# An antibody Fv against a Cupriavidus helix-turn-helix protein

The binder covers a mostly helical surface where leucine, alanine and valine side chains lie among glutamines and charged residues. This surface belongs to a helix-turn-helix domain-containing protein from Cupriavidus sp. amp6, possibly one domain of it. All structures and outcomes here are computed, not measured.

Target sequence: MKCTIELNDVEKRTLQELALGHPYEDFRARGQGMVLLDAGQRVHEIATQLDVSKKTVYNWMNAWREKGLCGLLNGHKGGRPRSLSEDM

Starting binder: VH: EVQLVESGGGLVKPGGSLRLSCAASGFTVSDNLMNWVRQAPGKGLEWVGRIVAKSLGGPTDYAAPVKGRFTISRDDSKNTLYLQMNSLKSEDTAVYYCTTPPNPEYPFGVLAYWGQGTLVTVSS VL: QSVLTQPPSVSGAPGQRVTISCTGSSSNVGAGEFLYWYQQLPGTAPKLIIYGKNNRPSGVPDRFSASKSGPSASLAITGLQAEDEADYYCQSIRFGRRPIPVFGTGTKVTVL

Folding the sequences together gives this model.
Amino acid sequence: MKCTIELNDVEKRTLQELALGHPYEDFRARGQGMVLLDAGQRVHEIATQLDVSKKTVYNWMNAWREKGLCGLLNGHKGGRPRSLSEDM
Amino acid sequence: EVQLVESGGGLVKPGGSLRLSCAASGFTVSDNLMNWVRQAPGKGLEWVGRIVAKSLGGPTDYAAPVKGRFTISRDDSKNTLYLQMNSLKSEDTAVYYCTTPPNPEYPFGVLAYWGQGTLVTVSS
Amino acid sequence: QSVLTQPPSVSGAPGQRVTISCTGSSSNVGAGEFLYWYQQLPGTAPKLIIYGKNNRPSGVPDRFSASKSGPSASLAITGLQAEDEADYYCQSIRFGRRPIPVFGTGTKVTVL
């Protein structure tokens, strides 16, 4: 049985907004990754679509499982935010 | 009841400009992602661009054929979306629709509400 | 330019089943949650009829359904009726730096 991510309606809206609108490319990618995981797409396919490593996708999954949105938005994992408005 | 009403279409010569309006009711334009989609006569649907909600800074994105010529904006006091079209070409001839995704019931990127459209004709 | 290919037309007699294919890269079509279908009656704006894998907005009859197989998705209309004569478009999302909607080329359904 595959490990999956299931989002409630509030989480879906938040992550969809992150995927479209966040000023930082890294946070948009994380939002897209979570939306695709909730849709049941495989990690390999997500990595190809977003041009990231499979490890990066697994890191997003683990951060979400550990701390939810706060885990995804803590800026110390794998990427460097470049804007003062990261907490938008 | 959600309603979207486009206006401002008409006949214009190549190189000219038009500004389209999309008056919205039943929801707040600035709280939502808003899209423009066009359809040339007898042809298919083509995404033109979008403006993201104000809470996310309101960035805009455009399709390659219109980038640099078209500008999407909104006026929050009038609950109205705009499409400024400059340097118009014959291939811009189309019915222009504004659309918005519904709130969270629908998945990412759905275009659930559409206006009736406004025709733009670019011809000599 | 669309990256999703549909047949230009399909036809059927009343009561028959017709299908409309939508073919693109497996990444666009393989995410069935993000493949949507629109009906456009002559002279009107498009209307959403299928979202997600096979969900219908309220008011859309259950004779409309969707499925996918690899890089190809299909809309099926069973019990074809005269009112189904319209143009049909699939839509997906091109994921990447900024995700954008992408439409299929469109299919005219004719009821014989």

H: and L: mark the binder's heavy and light chains, numbered sequentially rather than by an antibody scheme; unprefixed residues belong to the target. Each trial modifies the incumbent, the best design so far, and is compared with it.

## H:P59G and L:P99G

Should H:P59G with L:P99G be a priority to make? No, predicted binding falls sharply. H:P59 in CDR-H2 only grazes G21, while L:P99 in CDR-L3 rests against L20 and Q32. With both glycines, no reliable pose emerges. Replacing rigid prolines may loosen the loops, though neither change can be blamed individually.

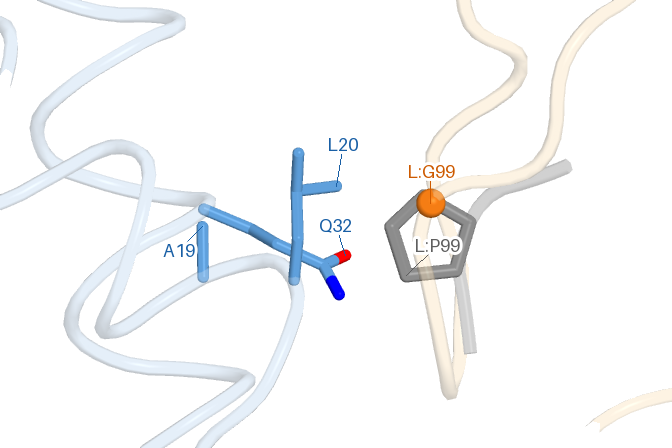
L:P99G beside A19, L20 and Q32, with the old side chain gray, the new one orange and target residues blue. Each close-up shows one of several predicted models, with close polar atoms joined by dashes; the text goes by what most predictions agree on, which may be fewer bonds.

## H:E105P

Does the H:E105P variant hold the target as well as before? Yes, and it is predicted to hold better. The CDR-H3 glutamate has no consistent contact, whereas proline lies against D9. Removing a negative charge near that aspartate may help, as may stiffening the loop. This becomes the incumbent.

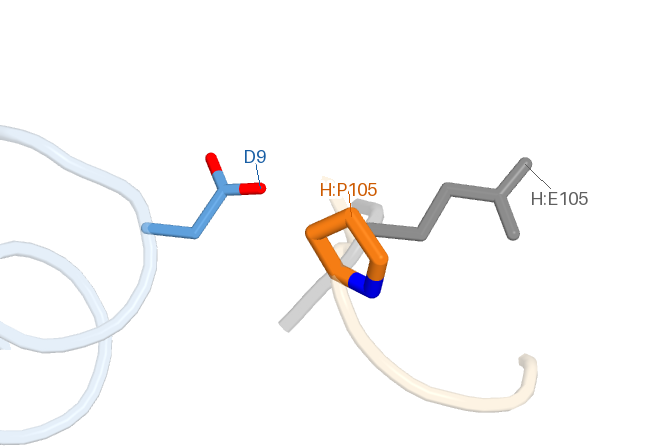
H:E105P beside D9.

## H:P104S

Does H:P104S compromise binding? No, predicted binding is about the same. Serine gives up proline's packing against R13, and H:P105 leaves D9, while H:L56 picks up G21. These CDR-H3 contacts appear dispensable, but without a gain the incumbent stays.

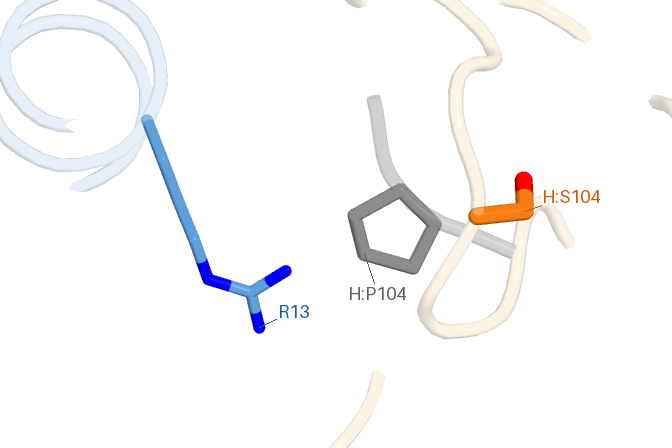
H:P104S beside R13.

## H:L56R and L:E33P

Is H:L56R with L:E33P worth prioritizing? No, computed binding falls. In CDR-H2, leucine's packing on E17 gives way to an arginine salt bridge, plus a hydrogen bond to the G21 backbone. In CDR-L1, L:E33 touches A39, but proline meets Q16 and V35 instead.

The pose shifts, and L:F34 also loses A39. An attractive salt bridge does not guarantee a better interface, though either change could be responsible here.

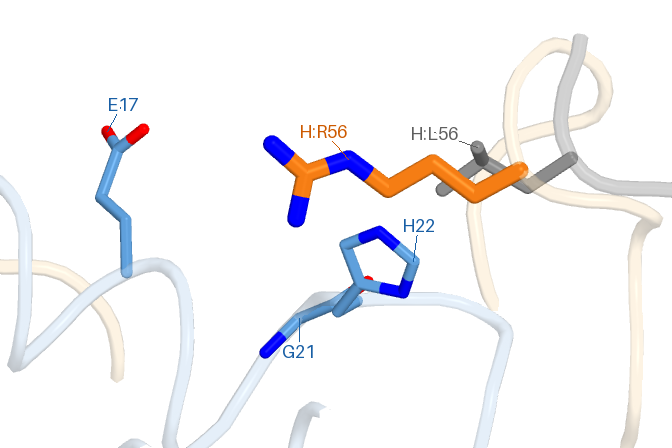
H:L56R near E17, G21 and H22, with the old binder overlaid on the new pose.

## L:A31S and L:R97S

Does the variant with L:A31S and L:R97S keep its grip? Yes, and the modelled grip improves. In CDR-L1, alanine only brushes A39 and Q41, whereas serine hydrogen-bonds to the A39 backbone. In CDR-L3, L:S97 gives up arginine's salt bridge with E25, keeps the backbone hydrogen bond to R28 and adds another bond to that residue.

Less positive charge near R28 may help, but the credit belongs to the pair. Both changes join the incumbent, even though H:P105 loses D9.

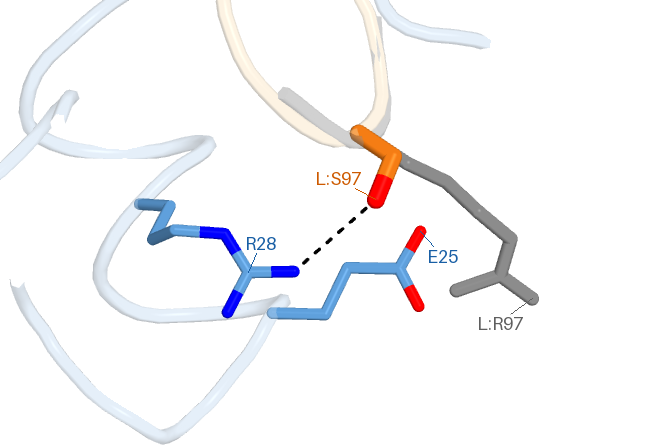
L:R97S beside E25 and R28.

## H:P59W

Does H:P59W weaken binding? Yes, the prediction is weaker. Proline here just skims L20; tryptophan spreads over G21, H22, P23 and R28 and hydrogen-bonds to the G21 backbone. The pose shifts, costing L:S97 a hydrogen bond to R28 and L:R98 its bond to the L20 backbone. The bulky ring seems to gain its contacts at CDR-L3's expense.

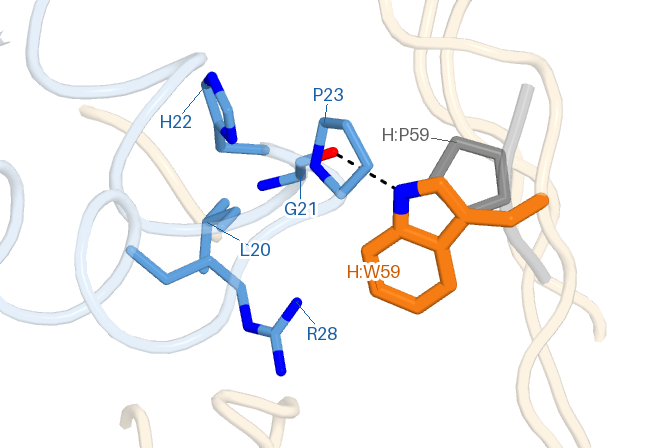
H:P59W near L20, G21, H22, P23 and R28, with the old binder overlaid on the new pose.

## H:P104D

Should H:P104D move up the queue? There is no particular reason, since expected binding hardly changes. Proline's faint contact with R13 becomes an equally faint aspartate contact with D9, and no salt bridge to R13 appears. Like serine, aspartate is tolerated but not kept.

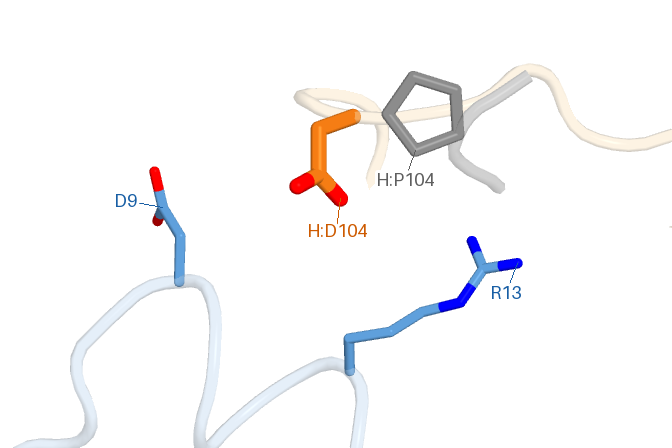
H:P104D near D9 and R13.

## L:F34I and L:F95Y

Does the variant with L:F34I and L:F95Y hold on as well? No, it is predicted to hold less well. In CDR-L1, L:F34 covers V35 and A39, but isoleucine reaches only A39. In CDR-L3, tyrosine preserves phenylalanine's contacts with Q32 and L36 and adds Q49, which L:S27 loses. Poorer coverage of the hydrophobic patch is a plausible cause, although the tyrosine may contribute.

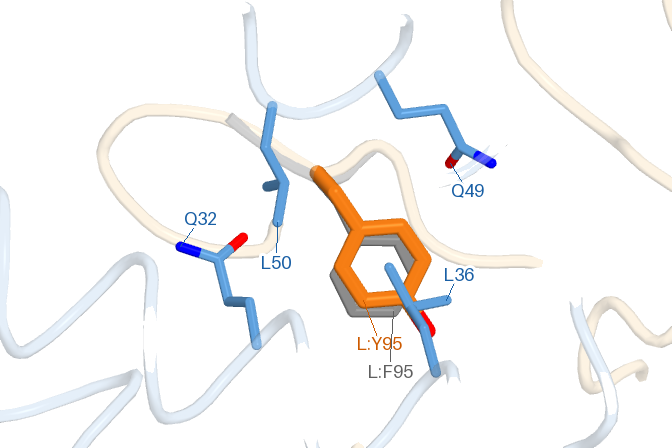
L:F95Y beside Q32, L36, Q49 and L50.

## L:R98K

Does L:R98K compromise binding? No, it stays essentially intact in the model. Lysine loses arginine's packing and hydrogen bond with L20 but still lies against R28, with the two positive charges close together. L:P99 gains A19. The lost bond seems inessential, and the incumbent keeps arginine.

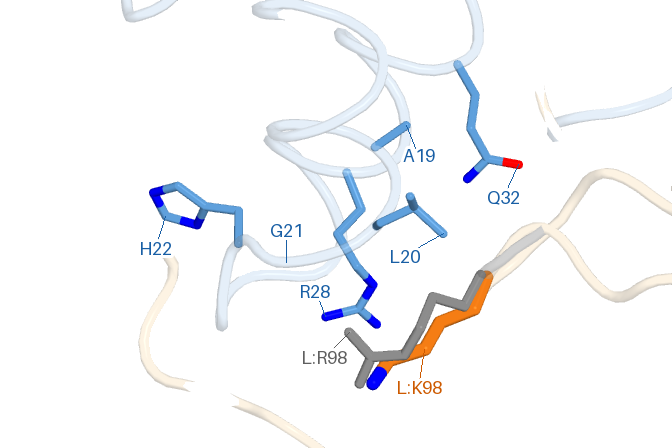
L:R98K near L20, G21, R28 and Q32.

## L:S31G

Does L:S31G deserve priority? Not particularly, as predicted binding stays level. Glycine loses serine's hydrogen bond to the A39 backbone and makes no lasting contact. This suggests that L:R97S supplies much of the earlier paired gain, although it is not tested alone. L:S31 stays.

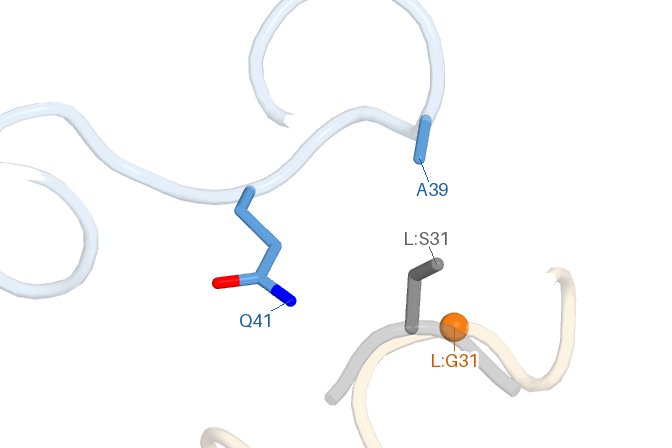
L:S31G beside A39 and Q41.

## L:S27G

Does the L:S27G variant still hold the target? Yes, about as well by prediction. Serine's contact with Q49 disappears, while L:F34 gains L36. This part of CDR-L1 apparently contributes little, and the incumbent is unchanged.

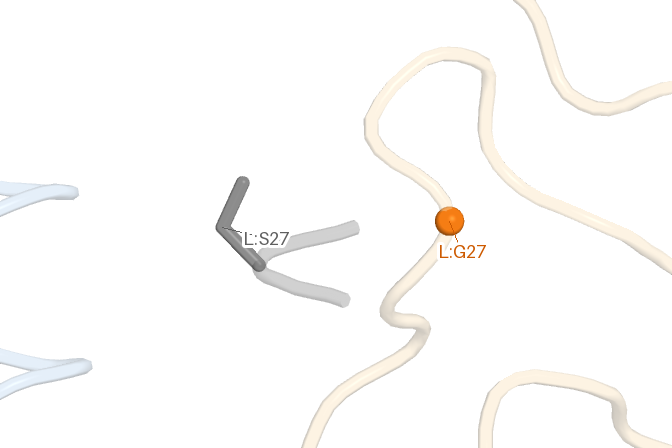
L:S27G with the old binder overlaid on the new pose and no target residue near enough to draw.

## H:G109L

Is binding compromised by H:G109L? No, the model has it strengthened. The CDR-H3 glycine has no stable contact, whereas leucine packs against L20, probably burying more of that nonpolar side chain. L:P99 loses L20, but H:P104 settles against R13, H:P105 against D9 and L:F34 against L36. This becomes the incumbent.

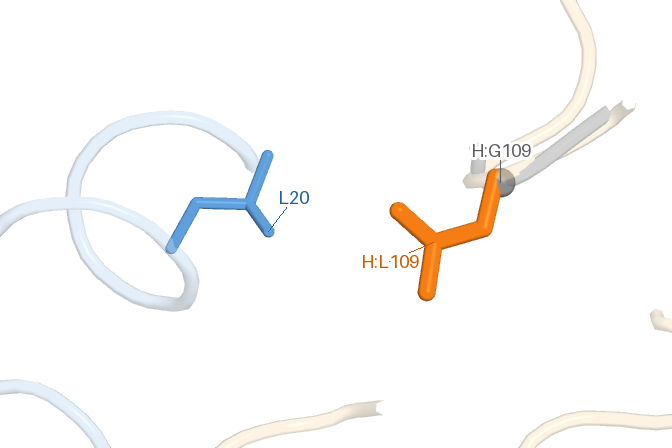
H:G109L beside L20.

## H:F108Y and L:F34Y

Should H:F108Y with L:F34Y be made ahead of others? No, predicted binding drops steeply. H:F108 in CDR-H3 lies on Q16 and L20; tyrosine adds R13, E17 and a backbone hydrogen bond to Q16. L:Y34 keeps V35 and A39, loses L36, reaches Q16 and hydrogen-bonds to D38.

The pose shifts, with H:L56 leaving E17 and L:S97 losing a hydrogen bond to R28. The added hydroxyls may fit poorly in the original, largely nonpolar seats, but their effects cannot be separated.

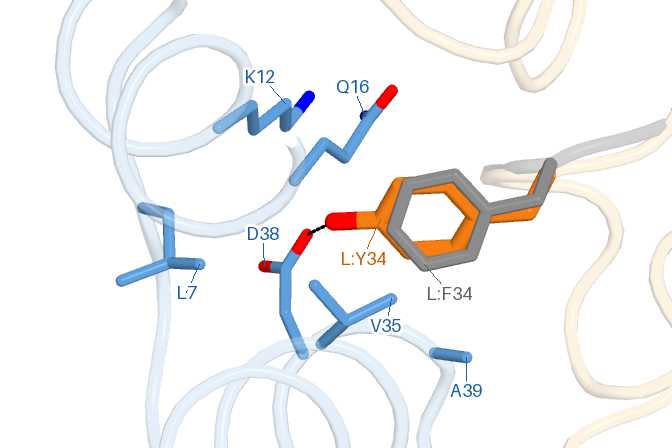
L:F34Y near Q16, V35, D38 and A39, with the old binder overlaid on the new pose.

## L:E33L

Does the L:E33L variant hang on as firmly? No, its computed hold is weaker. Glutamate rests against A39, whereas leucine meets Q41. Nearby, L:S27 loses Q49 and L:S31 loses its bond to A39. Since both serines can be replaced individually without penalty, those losses do not fully explain the result. A polar residue may simply suit this site better.

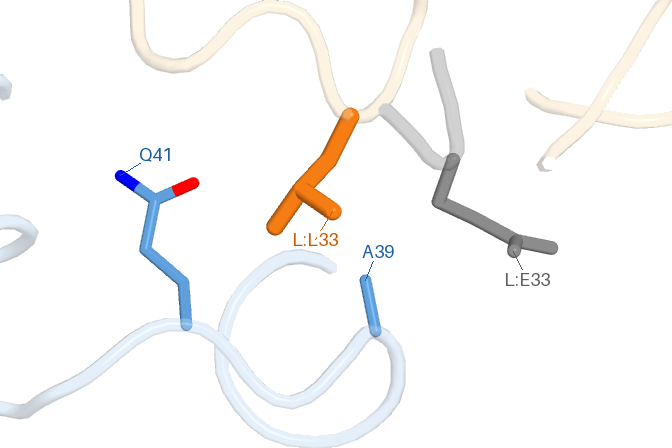
L:E33L beside A39 and Q41.

## H:F108T

Does H:F108T impair binding? Yes, binding is predicted to suffer. Threonine still touches Q16 and L20 and even hydrogen-bonds to Q16, but H:P105 leaves D9 and both L:S27 and L:S31 lose hydrogen bonds. A small polar side chain probably cannot replace the phenyl ring's broad nonpolar face.

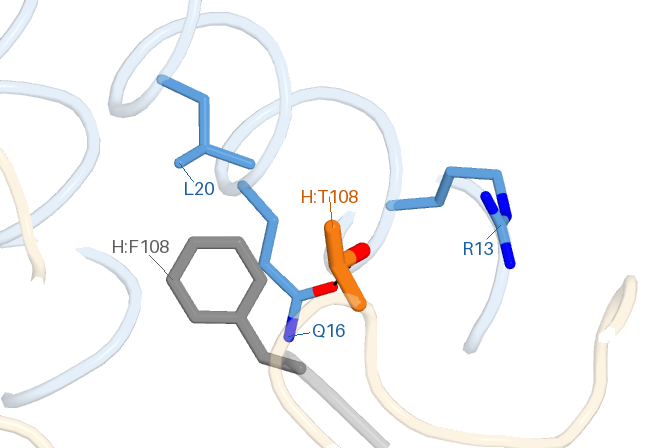
H:F108T near R13, Q16 and L20, with the old binder overlaid on the new pose.

## H:N103R

Is H:N103R one to prioritize? Nothing argues for it, with predicted binding much the same. The CDR-H3 asparagine has no persistent contact, and arginine brings a positive charge near R13. L:S27 loses its backbone hydrogen bond to Q49. Any repulsion seems tolerated, and the incumbent stays.

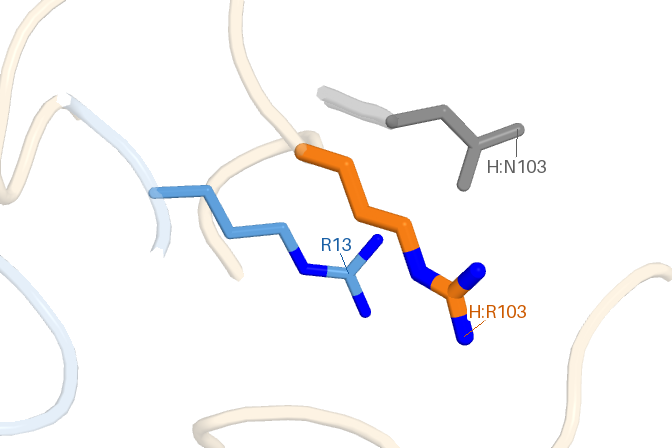
H:N103R near R13.

## The resulting design

The best design carries H:E105P, H:G109L, L:A31S and L:R97S. Its predicted binding is far better than the starting binder's, and its interface is modelled with confidence.

Final binder: VH: EVQLVESGGGLVKPGGSLRLSCAASGFTVSDNLMNWVRQAPGKGLEWVGRIVAKSLGGPTDYAAPVKGRFTISRDDSKNTLYLQMNSLKSEDTAVYYCTTPPNPPYPFLVLAYWGQGTLVTVSS VL: QSVLTQPPSVSGAPGQRVTISCTGSSSNVGSGEFLYWYQQLPGTAPKLIIYGKNNRPSGVPDRFSASKSGPSASLAITGLQAEDEADYYCQSIRFGSRPIPVFGTGTKVTVL

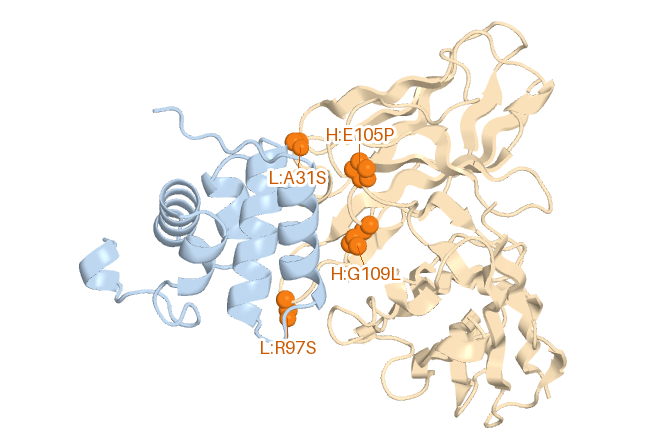
The whole final complex, with the target pale blue, the binder pale orange and side chains that differ from the start as orange spheres.

## What this target wants from a binder

The predictions favor nonpolar cover over the target's hydrophobic patches: H:F108 on Q16 and L20, H:L109 on L20, L:F34 across V35, L36 and A39, and L:F95 on Q32 and L36. The evidence for the two light-chain phenylalanines comes only from paired changes.

Around this core, they favor proline at H:105 near D9, glutamate at L:33 beside A39, and a CDR-L3 that hydrogen-bonds to R28 and Q32 through L:S97 and L:G96. H:L56 and the prolines at H:59 and L:99 are best retained, though they too are tested mostly in pairs. H:103, H:104, L:27, L:31 and L:98 tolerate the replacements tried.

The predictions discourage a small polar residue at H:108, tyrosines at H:108 and L:34 together, leucine at L:33, tryptophan at H:59, and glycines in place of both H:P59 and L:P99. Extra hydrogen bonds or salt bridges do not pay off here when they come with a shifted pose.